# Designing a nanobody against a phage tail assembly protein

Target, phage tail assembly protein: MNAVIDPKEFDAAQAAAAKAAAAADPYTYTHKLQKPLDYEGKHYESLTFNWGKLTGNDSIAIEAELTALNQPVIIPSMSAGYLIRMACRACTEPIGVDVIGAMSIRDYNTIRTKARNFLLRSDL

Starting nanobody, numbered sequentially: QVQLQESGGGSVQAGGSLRLSCVASGSSIRNYFVDWYRQAPGKQRELVAGISDRGRTDYGDFVKGRFTISRDNAKNTVYLQMDSLKPEDTAVYYCAADRWLPTEGSDPYWGHGTQVTVSS

Here is the predicted structure of the unmutated complex.
Amino acid sequence: MNAVIDPKEFDAAQAAAAKAAAAADPYTYTHKLQKPLDYEGKHYESLTFNWGKLTGNDSIAIEAELTALNQPVIIPSMSAGYLIRMACRACTEPIGVDVIGAMSIRDYNTIRTKARNFLLRSDL
Amino acid sequence: QVQLQESGGGSVQAGGSLRLSCVASGSSIRNYFVDWYRQAPGKQRELVAGISDRGRTDYGDFVKGRFTISRDNAKNTVYLQMDSLKPEDTAVYYCAADRWLPTEGSDPYWGHGTQVTVSS
């Protein structure tokens, strides 16, 4: 019967999957756009964010920029302006907030949420 | 797949308290970040509070110490304790769960919402 799985084979497959998950880079996120974007002559279908390359200098720069726009940051993880700028700086492609702002609202919210999750879990 | 169901909403007078529950089914909530959002009529949905899979929390500025988010992984449940309620807190409250996946992710899972009404 094709539905019967050897318990040892099933356990080995689970162990391999757990090992692969543990080796995955916890600081990199690839977002496949639900609605591909054409913006200023470029076509975007996915974007990759490397949260791990960010340093305190990135945070200082983001807060300085938002202060200059009269949008001071109180809590970075709750600030949309902070989170989208953080995502831009983490992106492997050079993009600005205008690219993220041109996405569908669903894509925008997902990227913002992933940036927030990184900040909320940082130190873990 | 995770399915989320909120409960604990209702009507209360200003200054009162409510405890919202977000019960998950389909899989364990222990590896999920869980947020509470709220949406008042004619307004956009806004983030109220969040709790990481490790228990670290944050809150929107308007909360000002009145709400506490917590989780009980054994009961597969996340709570929002709301104290010192104000009429401005009147809204439908939603929980949302998102799994920490280092290389790829999906959209958060959303509950159906529970109504909170605070009368003056």

All structures and binding effects here are computed, so they are plausible estimates rather than measurements.

## 1. F33S, S52G

Problem: What do smaller side chains do, with F33S in CDR1 and S52G in CDR2?

Solution: Predicted binding is about the same, so the starting design remains the incumbent. Neither nanobody is placed reliably enough to compare contacts.

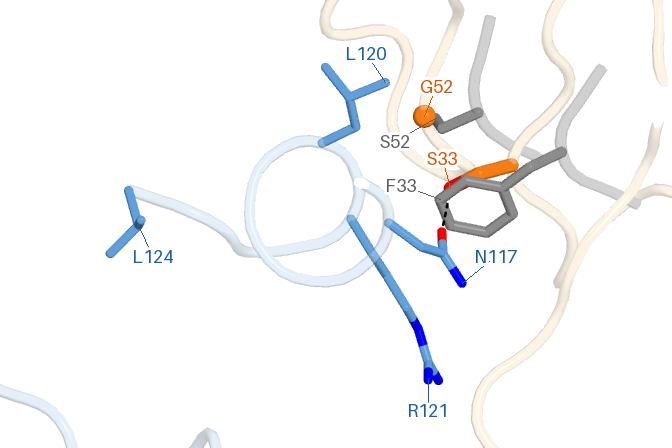
F33S and S52G, with old side chains gray and new ones orange, near target Asn117, Leu120 and Arg121 in blue. These views use one predicted model apiece and draw its polar contacts as dashes; the discussion ignores those that don't recur across predictions.

## 2. S52R, D107S

Problem: How does a more positive nanobody fare, with S52R in CDR2 and D107S in CDR3?

Solution: Computed binding goes down, and the incumbent stays. The binding mode is still uncertain, so contacts offer no explanation.

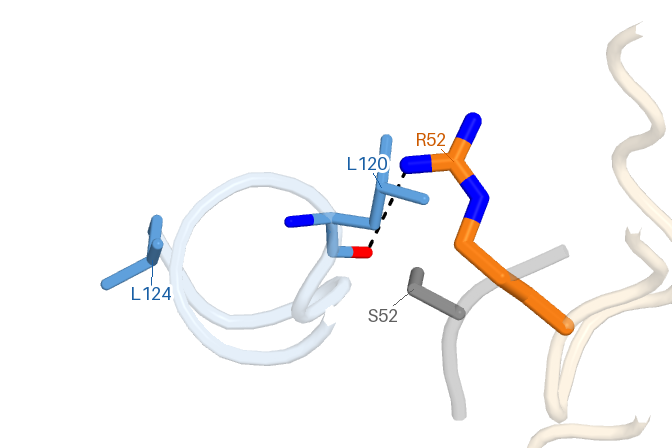
S52R near target Leu120 and Leu124.

## 3. D53M, R56Y

Problem: What if D53M and R56Y replace two CDR2 charges with neutral side chains?

Solution: The predicted effect is negative, and both are dropped. Without a dependable complex, the cause is unclear.

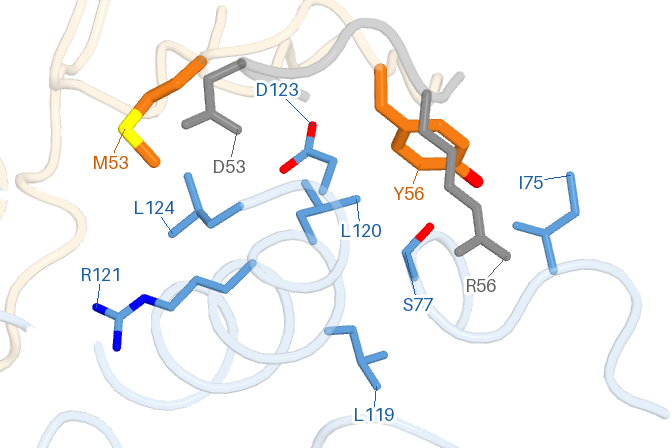
R56Y and D53M near target Leu120, Arg121 and Asp123.

## 4. F33L, P102G, G105N, S106D

Problem: What follows from F33L in CDR1 with P102G, G105N and S106D in CDR3?

Solution: Predicted binding is stronger, and this mutant becomes the incumbent. A defined interface appears, with Leu33 against target Asn117 and Leu120. Asn105 hydrogen-bonds to target His31 and the backbone of Lys32, using an amide that glycine lacks. The Asp106 backbone bonds to target Lys114, while Gly102 only grazes target Tyr29. No single substitution can be credited.

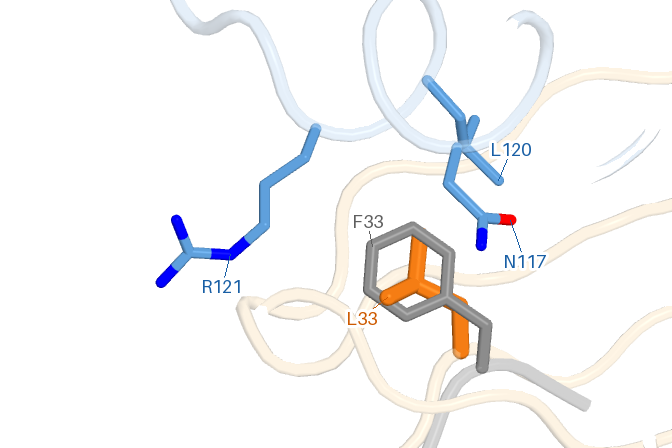
F33L near target Asn117, Leu120 and Arg121.

## 5. L33F, R54E, R56K, R99Y

Problem: What happens when the reversion L33F joins R54E and R56K in CDR2 and R99Y in CDR3?

Solution: The mutant is far less likely to bind, by the model, and is discarded. It loses the defined interface, where Leu33 meets target Asn117 and Leu120, Arg56 forms a salt bridge with target Asp123, and Arg99 makes little contact. Arg54 lies near the like-charged target Arg121, so glutamate looks suitable there, but any benefit is hidden in this combination.

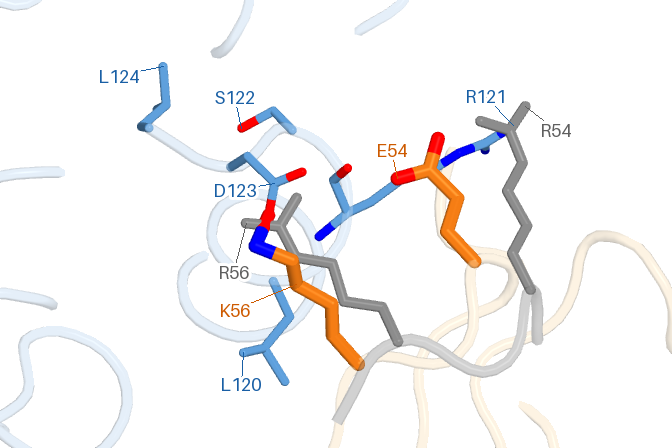
R56K and R54E near target Arg121, Ser122 and Asp123.

## 6. T103D, E104V

Problem: Does it matter if T103D and E104V move a CDR3 negative charge back one position?

Solution: Computed binding goes up, making this the incumbent. The old residues only brush the target around Tyr29 and Thr30, and the new ones make no lasting contact. Elsewhere, the binder's Asp98 gains a backbone hydrogen bond to target Asn117, while Leu33 leaves target Leu120. The benefit may be indirect, through loop shape.

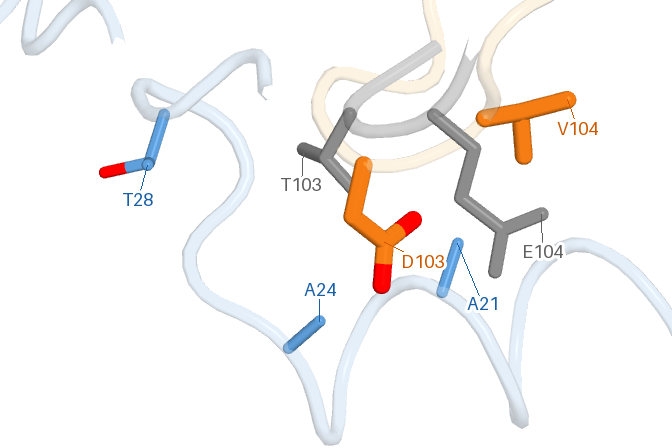
T103D and E104V near target Ala21, Ala24 and Thr28, with the old binder laid onto the new pose.

## 7. R30S, R56K

Problem: What comes of replacing two arginines, with R30S in CDR1 and R56K in CDR2?

Solution: Predicted binding is weaker, so the incumbent holds. Position 30 has no stable contact either way. Arg56 bonds to the backbone of target Ser122 and rests against Asp123, whereas Lys56 turns to the target's Leu119 backbone and Leu120. Binder Leu33 regains target Leu120, but Asp98 loses its packing and its backbone bond to target Asn117. The shorter lysine may shift how the nanobody sits.

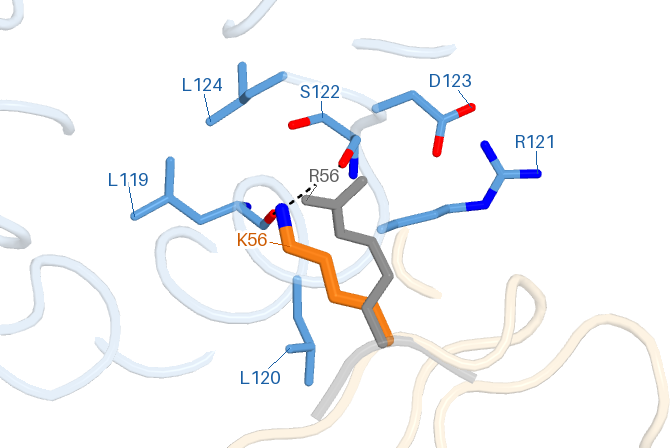
R56K near target Leu119, Leu120, Ser122 and Asp123.

## 8. N31G, G50R, R99N, N105R

Problem: How do N31G, G50R, R99N and N105R, spread over all three CDRs, affect the design?

Solution: The set is computed to be highly unfavorable and is dropped. No reliable placement remains. Asn31 and Arg99 have little or no contact to lose, but Asn105 bonds to target His31 and Lys32. Arginine may not reproduce those bonds, and at position 50 it could crowd and repel target Arg116.

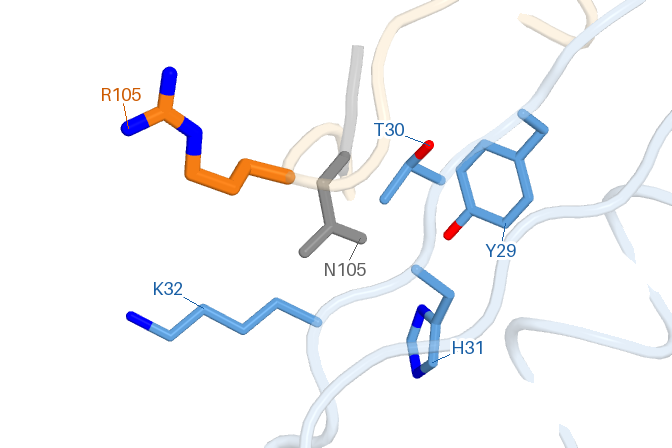
N105R near target His31 and Lys32, with the mutant laid onto the incumbent's pose.

## 9. S27I, D98N

Problem: What is the effect of S27I in CDR1 with D98N in CDR3?

Solution: Computed binding goes down sharply, and neither is kept. The complex becomes uncertain. Ser27 has no steady target partner, but Asp98 forms a salt bridge with target Lys114 and hydrogen-bonds to Asn117. Asparagine keeps the shape without the charge, making D98N the likelier cause.

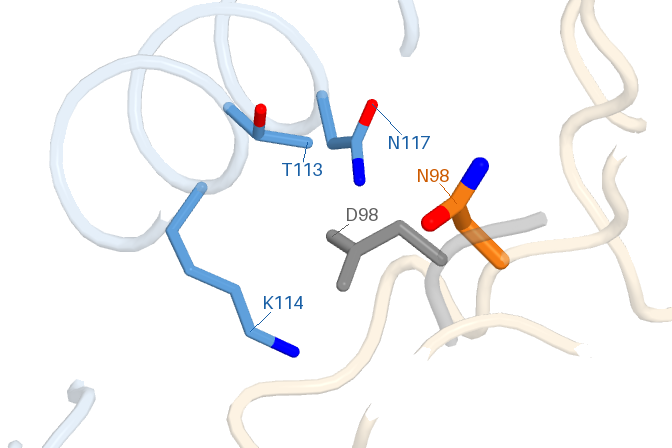
D98N near target Thr113, Lys114 and Asn117.

## 10. D58S, L101I

Problem: How does the design respond to D58S in CDR2 and L101I in CDR3?

Solution: The predicted effect is strongly negative, so the incumbent stays. The mutant has no clear binding mode. Asp58 pairs with target Arg116, hydrogen-bonds to Ser77 and lies against Met78 and Leu120, a role that short, neutral serine probably cannot fill. Leu101 makes no persistent contact, though branched isoleucine could also constrain its loop.

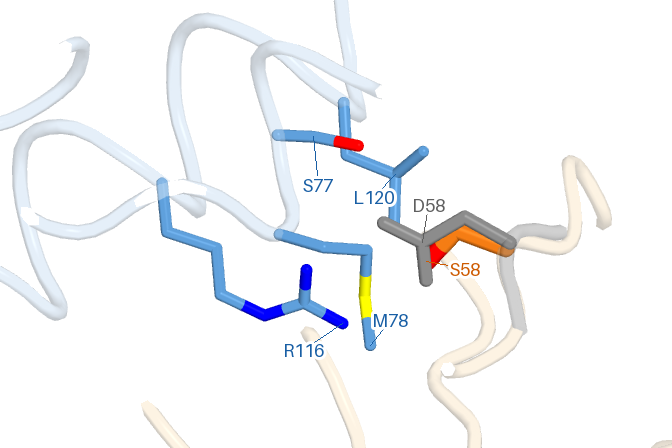
D58S near target Ser77, Met78, Arg116 and Leu120, with the mutant laid onto the incumbent's pose.

## 11. T57A, L101G

Problem: What does trimming side chains do, with T57A in CDR2 and L101G in CDR3?

Solution: Predicted binding is much stronger, and the mutant takes over as incumbent. Position 57 skims target Leu120 before and after. Gly101 now brushes target Pro26, and binder Leu33 gains packing against target Arg116. These small changes hardly explain so large a gain, although glycine might let CDR3 settle more easily.

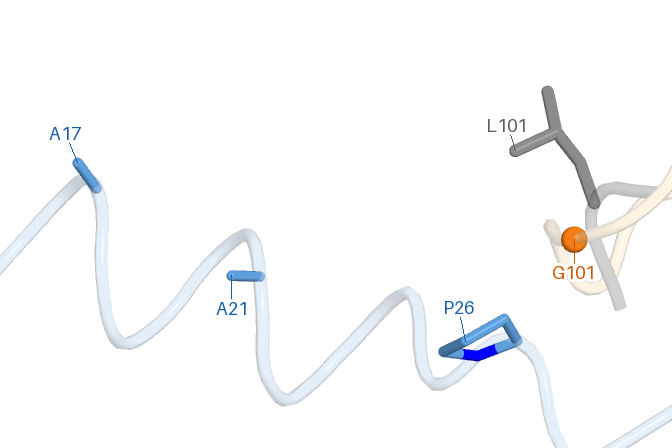
L101G near target Ala17, Ala21 and Pro26.

## 12. Y59M, D107H

Problem: Where do Y59M in CDR2 and D107H in CDR3 lead?

Solution: Computed binding is essentially unchanged, and the incumbent is retained. Either residue at 59 only grazes target Ile75 and Met78. Asp107 forms a salt bridge with target Arg106 and a hydrogen bond to Thr110, while His107 simply rests on Thr110. That salt bridge therefore seems dispensable.

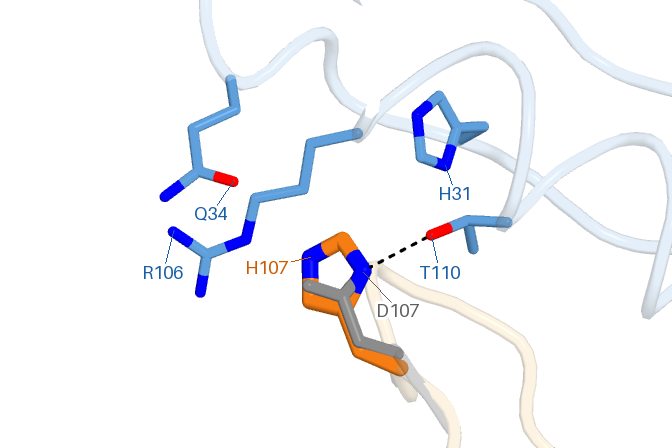
D107H near target Arg106 and Thr110.

## 13. W100Q, N105S

Problem: What if CDR3 takes W100Q and N105S together?

Solution: By the model, this mutant is much less likely to bind, and it is set aside. Trp100 nestles among target Pro26, Tyr27, Asn117, Phe118 and Arg121, whereas glutamine offers only a hydrogen bond to Asn117. Ser105 loses the bonds to target His31 and Lys32, and binder Leu33 and Arg56 also lose some packing. Both substitutions plausibly contribute.

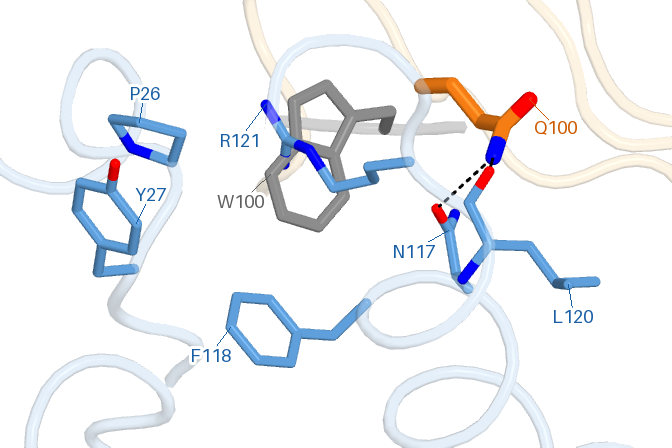
W100Q near target Pro26, Tyr27, Asn117, Phe118 and Arg121.

## 14. G50P, Y59L, D106E, P108D

Problem: How do G50P and Y59L in CDR2 combine with D106E and P108D in CDR3?

Solution: The combination is computed to be very unfavorable and is not kept. The interface is no longer well defined. Gly50 and Tyr59 touch the target lightly, Asp106 bonds through its backbone to target Lys114, and Pro108 sits against target Thr110 and Thr113. Adding one proline and removing another may distort both loops.

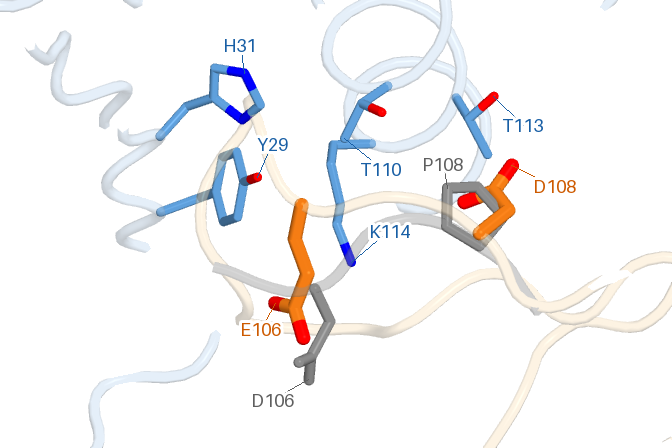
D106E and P108D near target Thr110, Thr113 and Lys114, with the mutant laid onto the incumbent's pose.

## 15. S52Q, D98E

Problem: What do longer polar side chains do, with S52Q in CDR2 and D98E in CDR3?

Solution: Predicted binding is far weaker, and the incumbent stands. The mutant cannot be placed with confidence. Ser52 fits against target Leu120 and Arg121, where glutamine may be too large. Glu98 keeps its charge but may overreach the arrangement Asp98 makes with target Lys114 and Asn117. Either could be responsible.

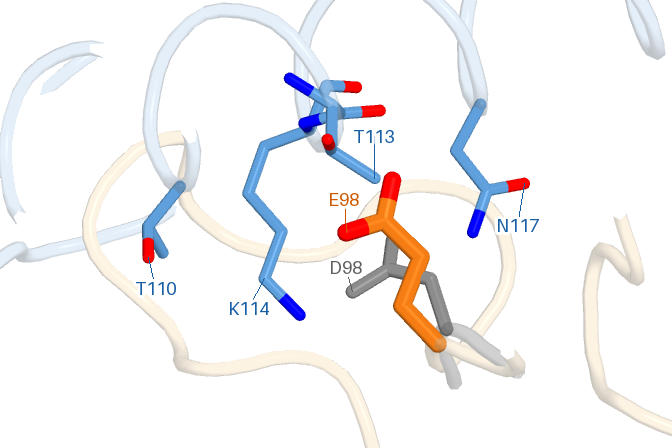
D98E near target Thr113, Lys114 and Asn117, with the mutant laid onto the incumbent's pose.

## What this target wants

The best design is mutant 11: QVQLQESGGGSVQAGGSLRLSCVASGSSIRNYLVDWYRQAPGKQRELVAGISDRGRADYGDFVKGRFTISRDNAKNTVYLQMDSLKPEDTAVYYCAADRWGGDVNDDPYWGHGTQVTVSS

It carries F33L, T57A, L101G, P102G, T103D, E104V, G105N and S106D. Its interface is modelled confidently, and its predicted binding is far stronger than the starting design's.

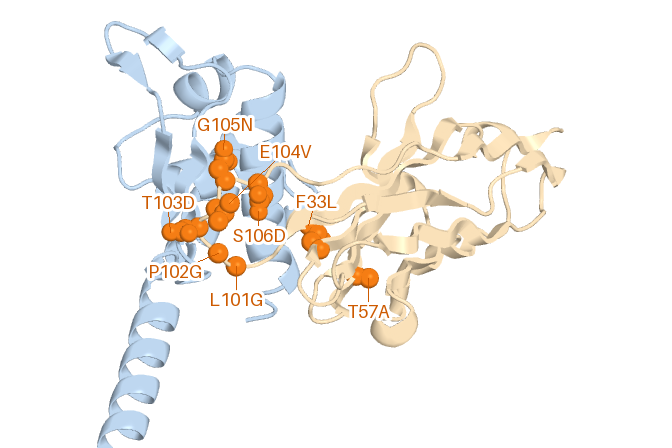
The final complex, with the target pale blue, the binder pale orange and side chains that differ from the start as orange spheres.

The predictions favor acidic residues facing the target's basic helix: binder Asp98 pairs with target Lys114, Asp35 and Asp58 with target Arg116, and Asp53 with target Arg121. They also favor a large aromatic at binder position 100, asparagine at 105 for target His31 and Lys32, and arginine at 56 for target Asp123. Binder Leu33, Leu47 and Pro108 add nonpolar packing, and glycines at 101 and 102 may help CDR3 fit.

The substitutions come in groups, so individual roles remain inferences. With that caution, the predictions argue against neutralizing binder Asp58 or Asp98, lengthening Asp98, enlarging positions 50 and 52, or replacing Arg56, Trp100 or Asn105.